The target is the regulatory protein RecX from Vibrionaceae.

Its sequence, as used here: MGLLARRDHSELELRQKLAQKQYPSEDIDTAIEHCFYHGWIDDKRFAESMLRQGVLKGHGWQRICFDAKRKGISTPLLETAQENQQHDWYALAKELAVRRFGDYDGVLPEADFKQRSKWMRYLQSRGFNFDQINYALSSSD

Our starting minibinder: MEEEIIKALEEFIEKHFPPDEKNIYYPFFKAMLEFLEEEYKNNPDMIPFAMENLKDNGEEVLESLSDEEVKKDLKKIIEKLQ

In silico complex, binder last:
């Protein structure tokens, strides 16, 4: 099948592409079964790839999980990939904050909540959680 | 539905987190509100992500909050995010 020649695919991606070509669902099931038998699709390998690419894009866990679910990759499968790859989300959030906002002494005046809120909004959009964002914006001890 | 959540979060912040220099939660909830408002207006494809983000971060913050009235009101917002 030409759809498999370009890169790893999730089962869901392949089903969607075959449906777009208007194949009957039973023929799609047969083709998917054949691909699994021959090892041509592998959701575990696809999850590993999505995790690596998400980290390289500066995404946090929440964003990577969201993107992966849209491609048919469950959060438990992505958790297995994380156990293998061992990314430090706190360090990644800190590195991104330093790269984006500059290296700061880690103490903002509390009266400057507007600036802190803008920085937190950016890190939230990248998919980092409350604890990771607070760590990223805290002083370097 | 999204407008209702935005309004509820606004009212929640005004009720419980006046802007003062000693409250670490105000800038965070303000950032959550502004993130949701931005995506609602400018990036509708990312609204589901913004809603998931609010739910997950809200649940995390519930564990650190001690004020029962604050926790009750935040739980109501999270429950709307079904």
């Amino acid at each position: 099948m030409g759809l498999l020649a370009r890169r790893d695919h999730s089962e869901l991606e392949l089903r969607q592409k075959l449906a777009q070509k208007q194949y009957p669902s039973e023929d799609i099931d047969t083709a998917i079964e054949h691909c699994f038998y021959h090892g041509w699709i592998d959701d575990k390998r696809f999850a590993e790839s999505m995790l690596r690419q998400g980290v390289l894009k500066g995404h946090g866990w929440q964003r990577i999980c969201f993107d992966a679910k849209r491609k048919g990759i469950s959060t438990p499968l992505l958790e297995t990939a994380q156990e293998n790859q061992q990314h430090d989300w706190y360090a990644l959030a800190k590195e991104l904050a330093v790269r984006r906002f500059g290296d700061y002494d880690g103490v903002l005046p509390e009266a400057d909540f507007k600036q802190r809120s803008k920085w937190m909004r950016y890190l939230q959009s990248r998919g980092f959680n409350f604890d990771q964002i607070n760590y990223a914006l805290s002083s370097s001890d | 539905m999204e407008e209702e959540i935005i309004k509820a979060l606004e009212e929640f912040i005004e009720k419980h987190f006046p802007p003062d220099e000693k409250n670490i939660y105000y800038p965070f909830f303000k950032a959550m509100l502004e993130f949701l408002e931005e995506e609602y207006k400018n990036n509708p494809d990312m609204i589901p992500f913004a809603m998931e983000n609010l739910k997950d971060n809200g649940e995390e913050v519930l564990e650190s909050l001690s004020d029962e009235e604050v926790k009750k009101d935040l739980k109501k917002i999270i429950e709307k995010l079904q």

Every structure and every effect on binding here is a computer prediction, not a measurement.

We begin with F49V. The binder's F49, in helix 3, lies against Q62, R63, F66 and S125 of RecX. The substitution is predicted to be harmful. Valine keeps only the contact with F66, probably because it is too short to span the surface the ring covers, and the binder's N53 loses its hydrogen bond to target Q62. The starting design remains the current lead.

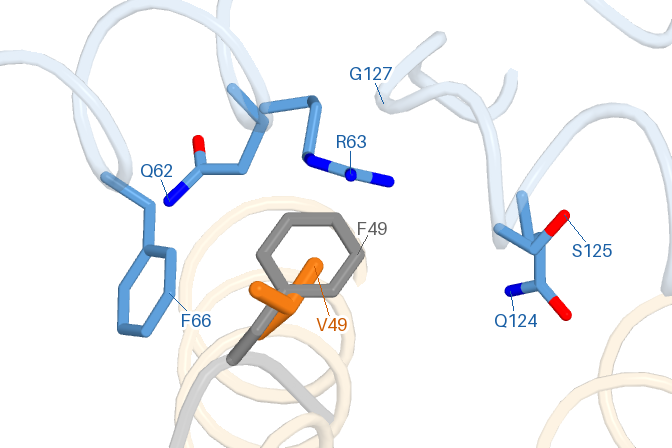
F49V beside target Q62, R63 and F66, with the old side chain in gray, the new one in orange and target residues in blue. Throughout, dashed lines are the polar contacts of just the one model drawn; only those that persist from model to model count as bonds in the text.

Over in helix 2, F28S replaces a ring that rests on the target's M120 and F130. Predicted binding is much weaker, and the mutant finds no reliable position on RecX. A small, polar serine presumably cannot cover these two hydrophobic side chains.

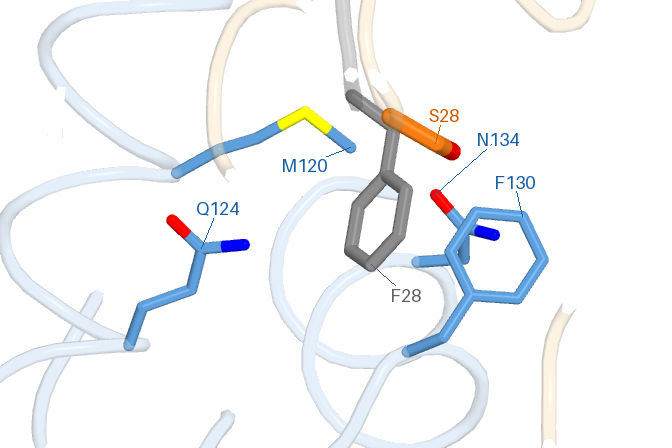
F28S, superimposed on the earlier design's pose, near target M120 and F130.

Now take A31K/P48S. The binder's A31 nestles among target S117, M120 and R121, while its P48 touches target F66. The pair is predicted to be very harmful, and no trustworthy complex emerges. A long, positive lysine might crowd the site and repel R121, but we cannot separate that from the loss of the proline.

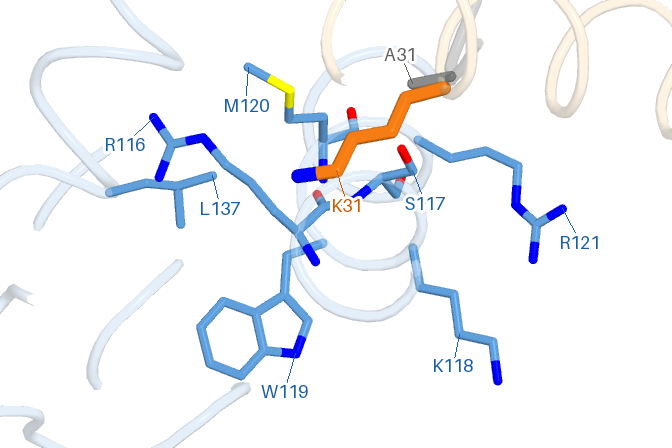
A31K, placed in the earlier design's pose, among target S117, M120 and R121.

M32L changes a helix 2 methionine that only grazes the target's Q124. Binding is predicted to be weaker. Yet L32 now lies against Q124 and makes a backbone hydrogen bond with it, and the binder's P27 reaches target M120. The contacts do not explain this loss.

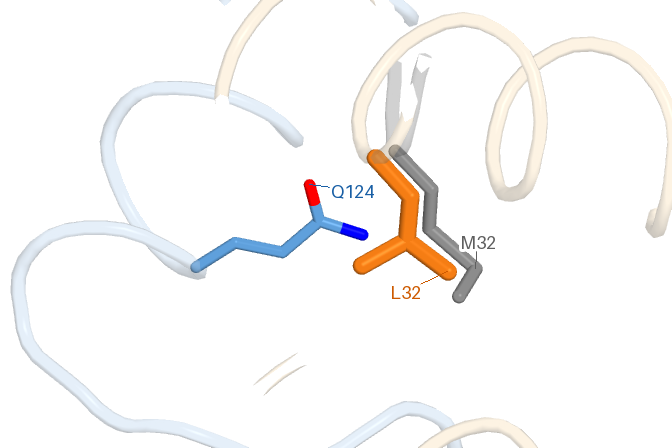
M32L next to target Q124.

In E21N/P48M, the first substitution removes a loop glutamate that brushes target F113, and the second removes the proline on target F66. The combination is predicted to be harmless, though no real help, so we keep the current lead. N21 has no lasting contact with RecX, while M48 still meets F66, which suggests that another nonpolar side chain can do the proline's job.

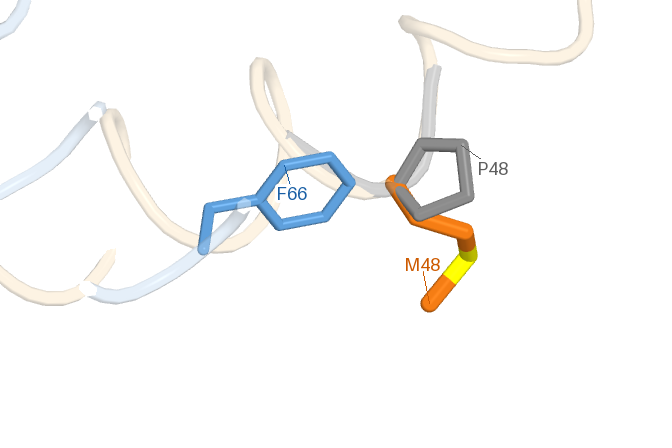
P48M alongside target F66.

What about D45T/F49L? Both lie in helix 3, where D45 just reaches the target's R70 and F49 covers its Q62, R63, F66 and S125. Predicted binding is far weaker, with no dependable arrangement of the two proteins. Leucine, like valine, may be a poor stand-in for the flat ring, although D45T could contribute.

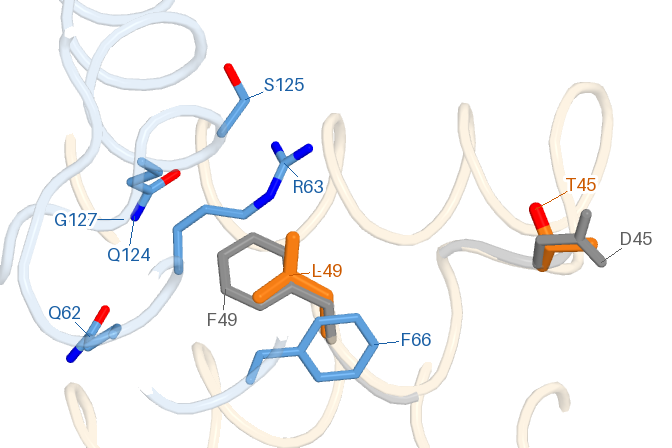
D45T/F49L, with target Q62, R63, F66 and S125.

P48N alters only the proline that leans on target F66. This is predicted to be harmful. Asparagine hardly meets the ring, and a new salt bridge from binder E38 to target R121 does not make up the difference. Since the mutant with methionine here holds its ground, F66 seems to prefer a nonpolar neighbor.

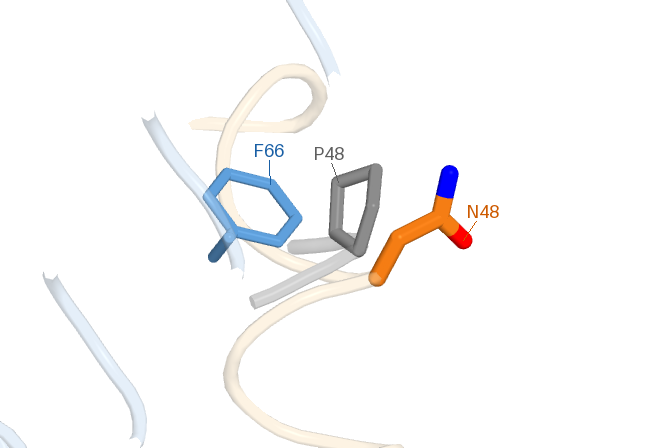
P48N facing target F66.

Further along helix 3 comes N53D. The binder's N53 hydrogen bonds to target Q62 and to the backbone of target Q124. The substitution is predicted to be severely harmful, leaving the binder's placement uncertain. Aspartate has nearly the same shape, so the likely trouble is chemical: it brings a negative charge into the interface and cannot donate a hydrogen bond as the amide can.

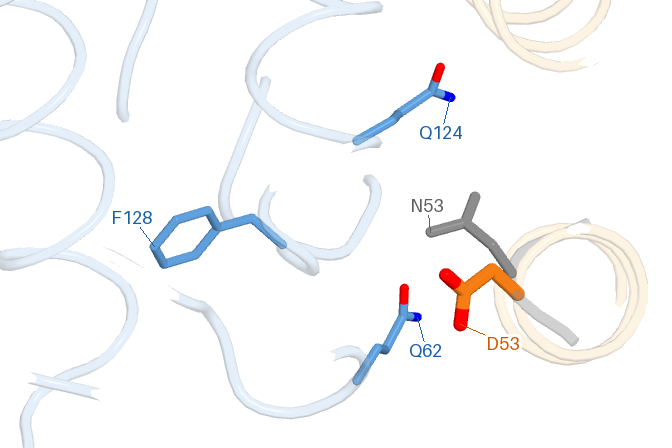
N53D, overlaid on the earlier design's pose, with target Q62, Q124 and F128.

K30R/F49V changes a helix 2 lysine that skims target S117, together with the ring on target Q62, R63, F66 and S125. Here predicted binding is much weaker, and no convincing complex forms. F49V alone costs less, so K30R appears to add damage in this background, for reasons the contacts do not reveal.

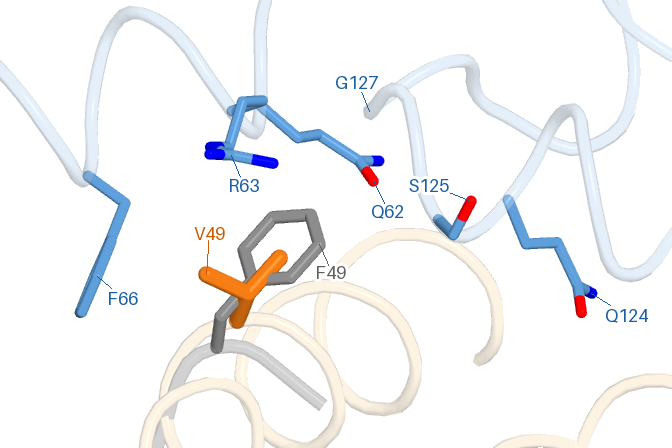
F49V from the K30R/F49V mutant, near target Q62, R63 and F66.

Next is F28Y/N57Q. The binder's F28 sits on target M120 and F130, and its N57, in helix 3, hydrogen bonds to target Q62. This mutant is predicted to bind more weakly. Tyrosine retains both partners, and glutamine keeps the Q62 bond while reaching target N129 and the backbone of F128. An awkwardly placed hydroxyl or a more flexible side chain could be the cost, but the contacts give no clear answer.

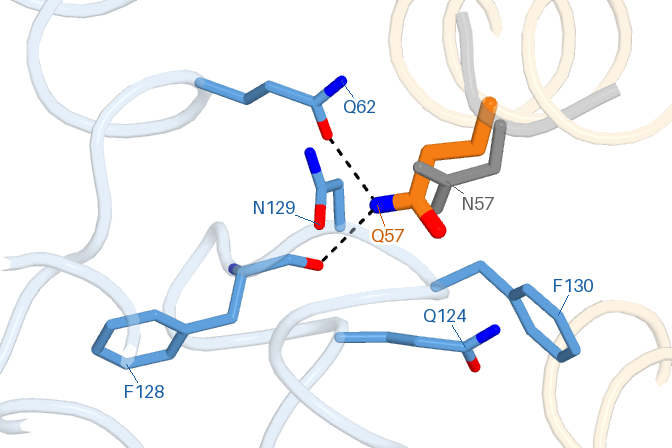
N57Q among target Q62, F128 and N129.

N53S/S66D replaces the asparagine bonded to target Q62 and the Q124 backbone, plus a loop serine with no stable target contact. The pair is predicted to be very helpful, and this mutant becomes the current lead. S53 keeps only the Q62 bond, while D66 makes no regular contact. Meanwhile, binder F35 gains contact with target Q124, and binder N57 with target N129. A smaller, neutral residue at 53 may let the helices settle closer, though we cannot divide the credit between the substitutions.

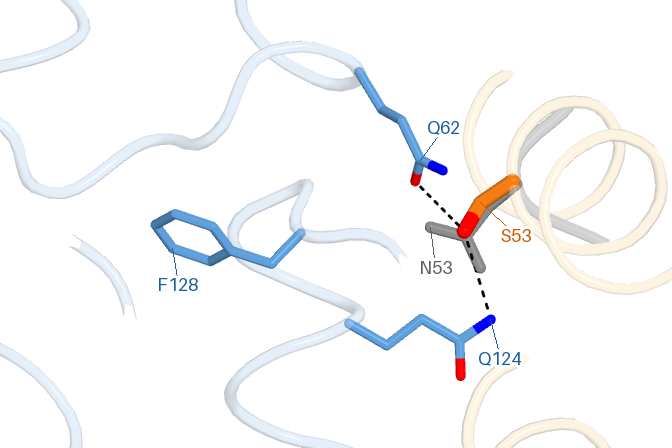
N53S with target Q62, Q124 and F128.

On that background we have E10K/F35Y. E10, in helix 1, has no consistent partner on RecX, whereas F35, in helix 2, presses against target R121, Q124 and S125. Predicted binding is far weaker. Y35 touches the same three residues and K10 engages none, so the contacts leave open whether the hydroxyl or the charge reversal is responsible.

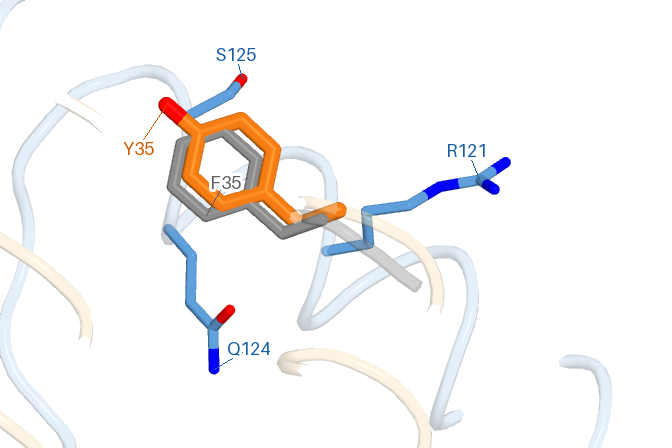
F35Y beside target R121, Q124 and S125.

Consider P27Y/L54F. P27, in helix 2, touches the target's F113, R116 and S117 and makes a backbone hydrogen bond to S117. L54, in helix 3, lightly meets target Q124. Together the substitutions are predicted to be harmful. Y27 keeps F113 and R116 but loses S117, F54 has no steady partner, and binder E60 lets go of target F130. The bulkier rings may shift how the helices sit.

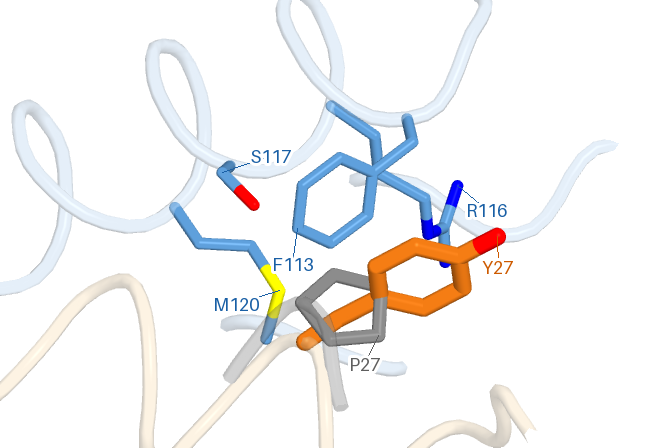
P27Y near target F113, R116 and S117.

With M32F we return to the methionine in glancing contact with target Q124. Binding is predicted to be much weaker. F32 settles against Q124, and both it and the binder's F28 gain backbone hydrogen bonds to that residue. However, binder P27 loses target F113 and R116, and binder K30 loses target S117. The local gain may come at the expense of the earlier part of helix 2.

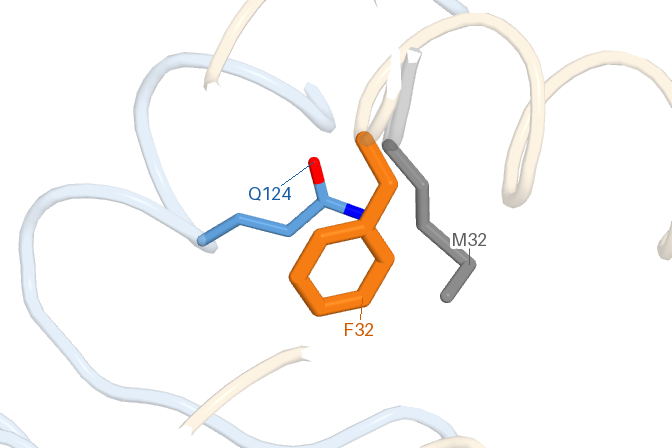
M32F next to target Q124.

M32F/F35Y changes that same methionine at the edge of target Q124, along with the phenylalanine one turn away that contacts target R121, Q124 and S125. Predicted binding is stronger, and both substitutions join N53S/S66D in the current lead. F32 and F28 again bond to Q124 through the backbone, and Y35 keeps its three neighbors. Binder P27 loses target R116 and its bond to S117, but this time holds on to F113 and gains M120. Since M32F alone is predicted to be very harmful, tyrosine makes the difference here, perhaps because the neighboring rings fit best as a pair.

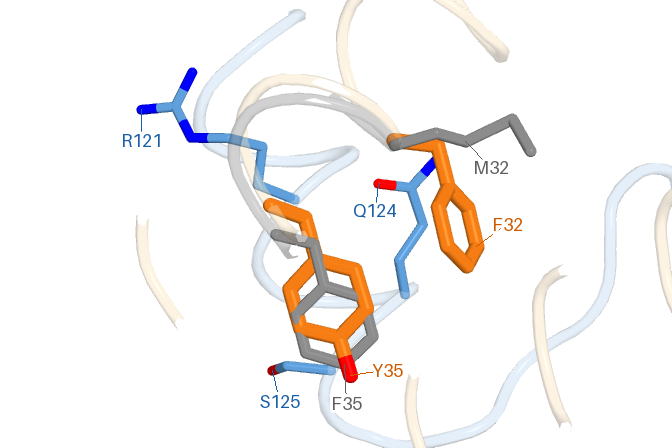
M32F/F35Y with target R121, Q124 and S125.

Now F32L/F49W. The binder's F32 touches and hydrogen bonds to target Q124, and its F49 currently meets target Q62, R63, F66 and G127. The combination is predicted to be highly harmful. Tryptophan keeps those partners and adds a hydrogen bond to the backbone of target S125. But binder positions 28 and 32 both lose their bonds to Q124, and binder E34 loses its bond to target S117. A loosened helix 2 is a plausible cause, though tryptophan's bulk may also matter.

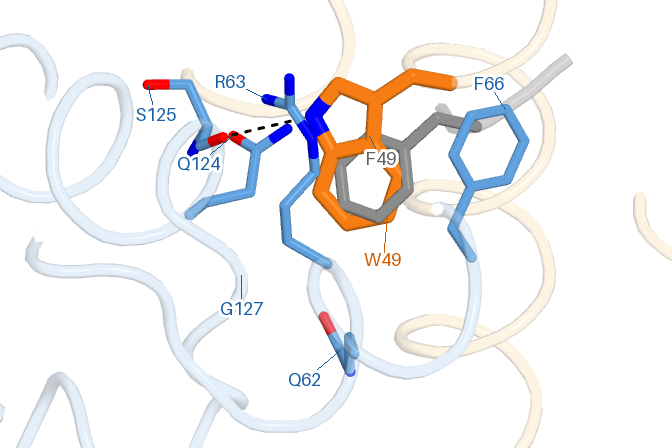
F49W among target Q62, R63, F66, S125 and G127.

E60I replaces a helix 3 glutamate that lies against target N129 and hydrogen bonds to it. The substitution is predicted to be helpful, and we carry it forward. Isoleucine contacts both N129 and the target's F130, although binder N57 gives up its bond to target Q62. A branched hydrocarbon probably suits the F130 ring better. Removing the charge may also help, since E60 sits near the negative target residue D131 in the starting design.

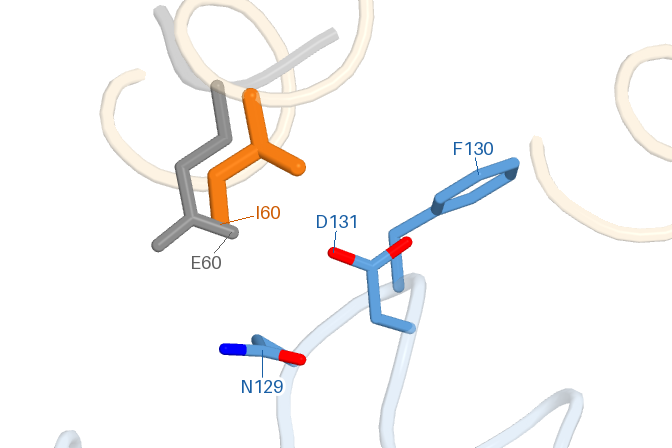
E60I beside target N129, F130 and D131.

That gives us the best design overall, M32F/F35Y/N53S/E60I/S66D, with a confidently modelled interface and much stronger predicted binding than the start.

Its sequence: MEEEIIKALEEFIEKHFPPDEKNIYYPFFKAFLEYLEEEYKNNPDMIPFAMESLKDNGEIVLESLDDEEVKKDLKKIIEKLQ

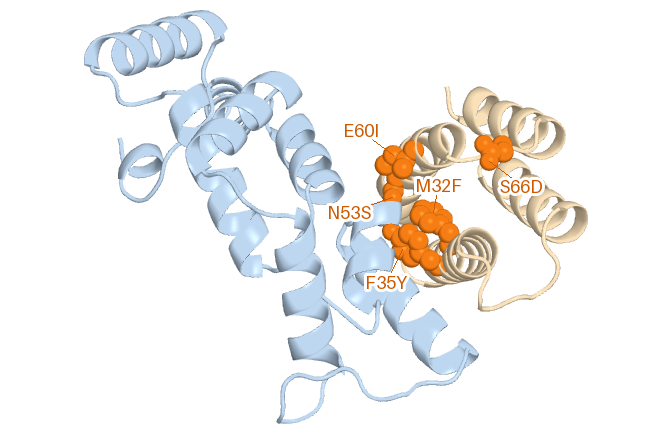
The whole final complex, with RecX in pale blue, the binder in pale orange and side chains that differ from the start as orange spheres.

So what does RecX want from a binder? The predictions favor an interface carried by helices 2 and 3, with nonpolar cover for the target's exposed hydrophobic residues. Binder I24, Y25, F28, I60 and V61 gather around target F130, while Y26, P27 and A31 cover the patch formed by target F113 and M120. Against target F66, the favored residues are phenylalanine at binder position 49 and something nonpolar, such as proline, at 48.

Around target Q124, the predictions favor binder F32 and Y35 together, and at target Q62, a small, neutral hydrogen bonding partner such as S53. Acidic side chains fit where the target is positive: binder E34 and E38 pair with R121, and binder E52 with K69.

They argue against serine at binder position 28, small aliphatic replacements at 49, asparagine at 48, a negative charge at 53, and leucine or phenylalanine at 32 while 35 is still phenylalanine. Lysine at 31 and tryptophan at 49 are suspect too, though each appears only alongside another substitution. Throughout, extra contacts alone do not guarantee stronger predicted binding, and the value of a side chain can depend on its neighbor one turn along the helix.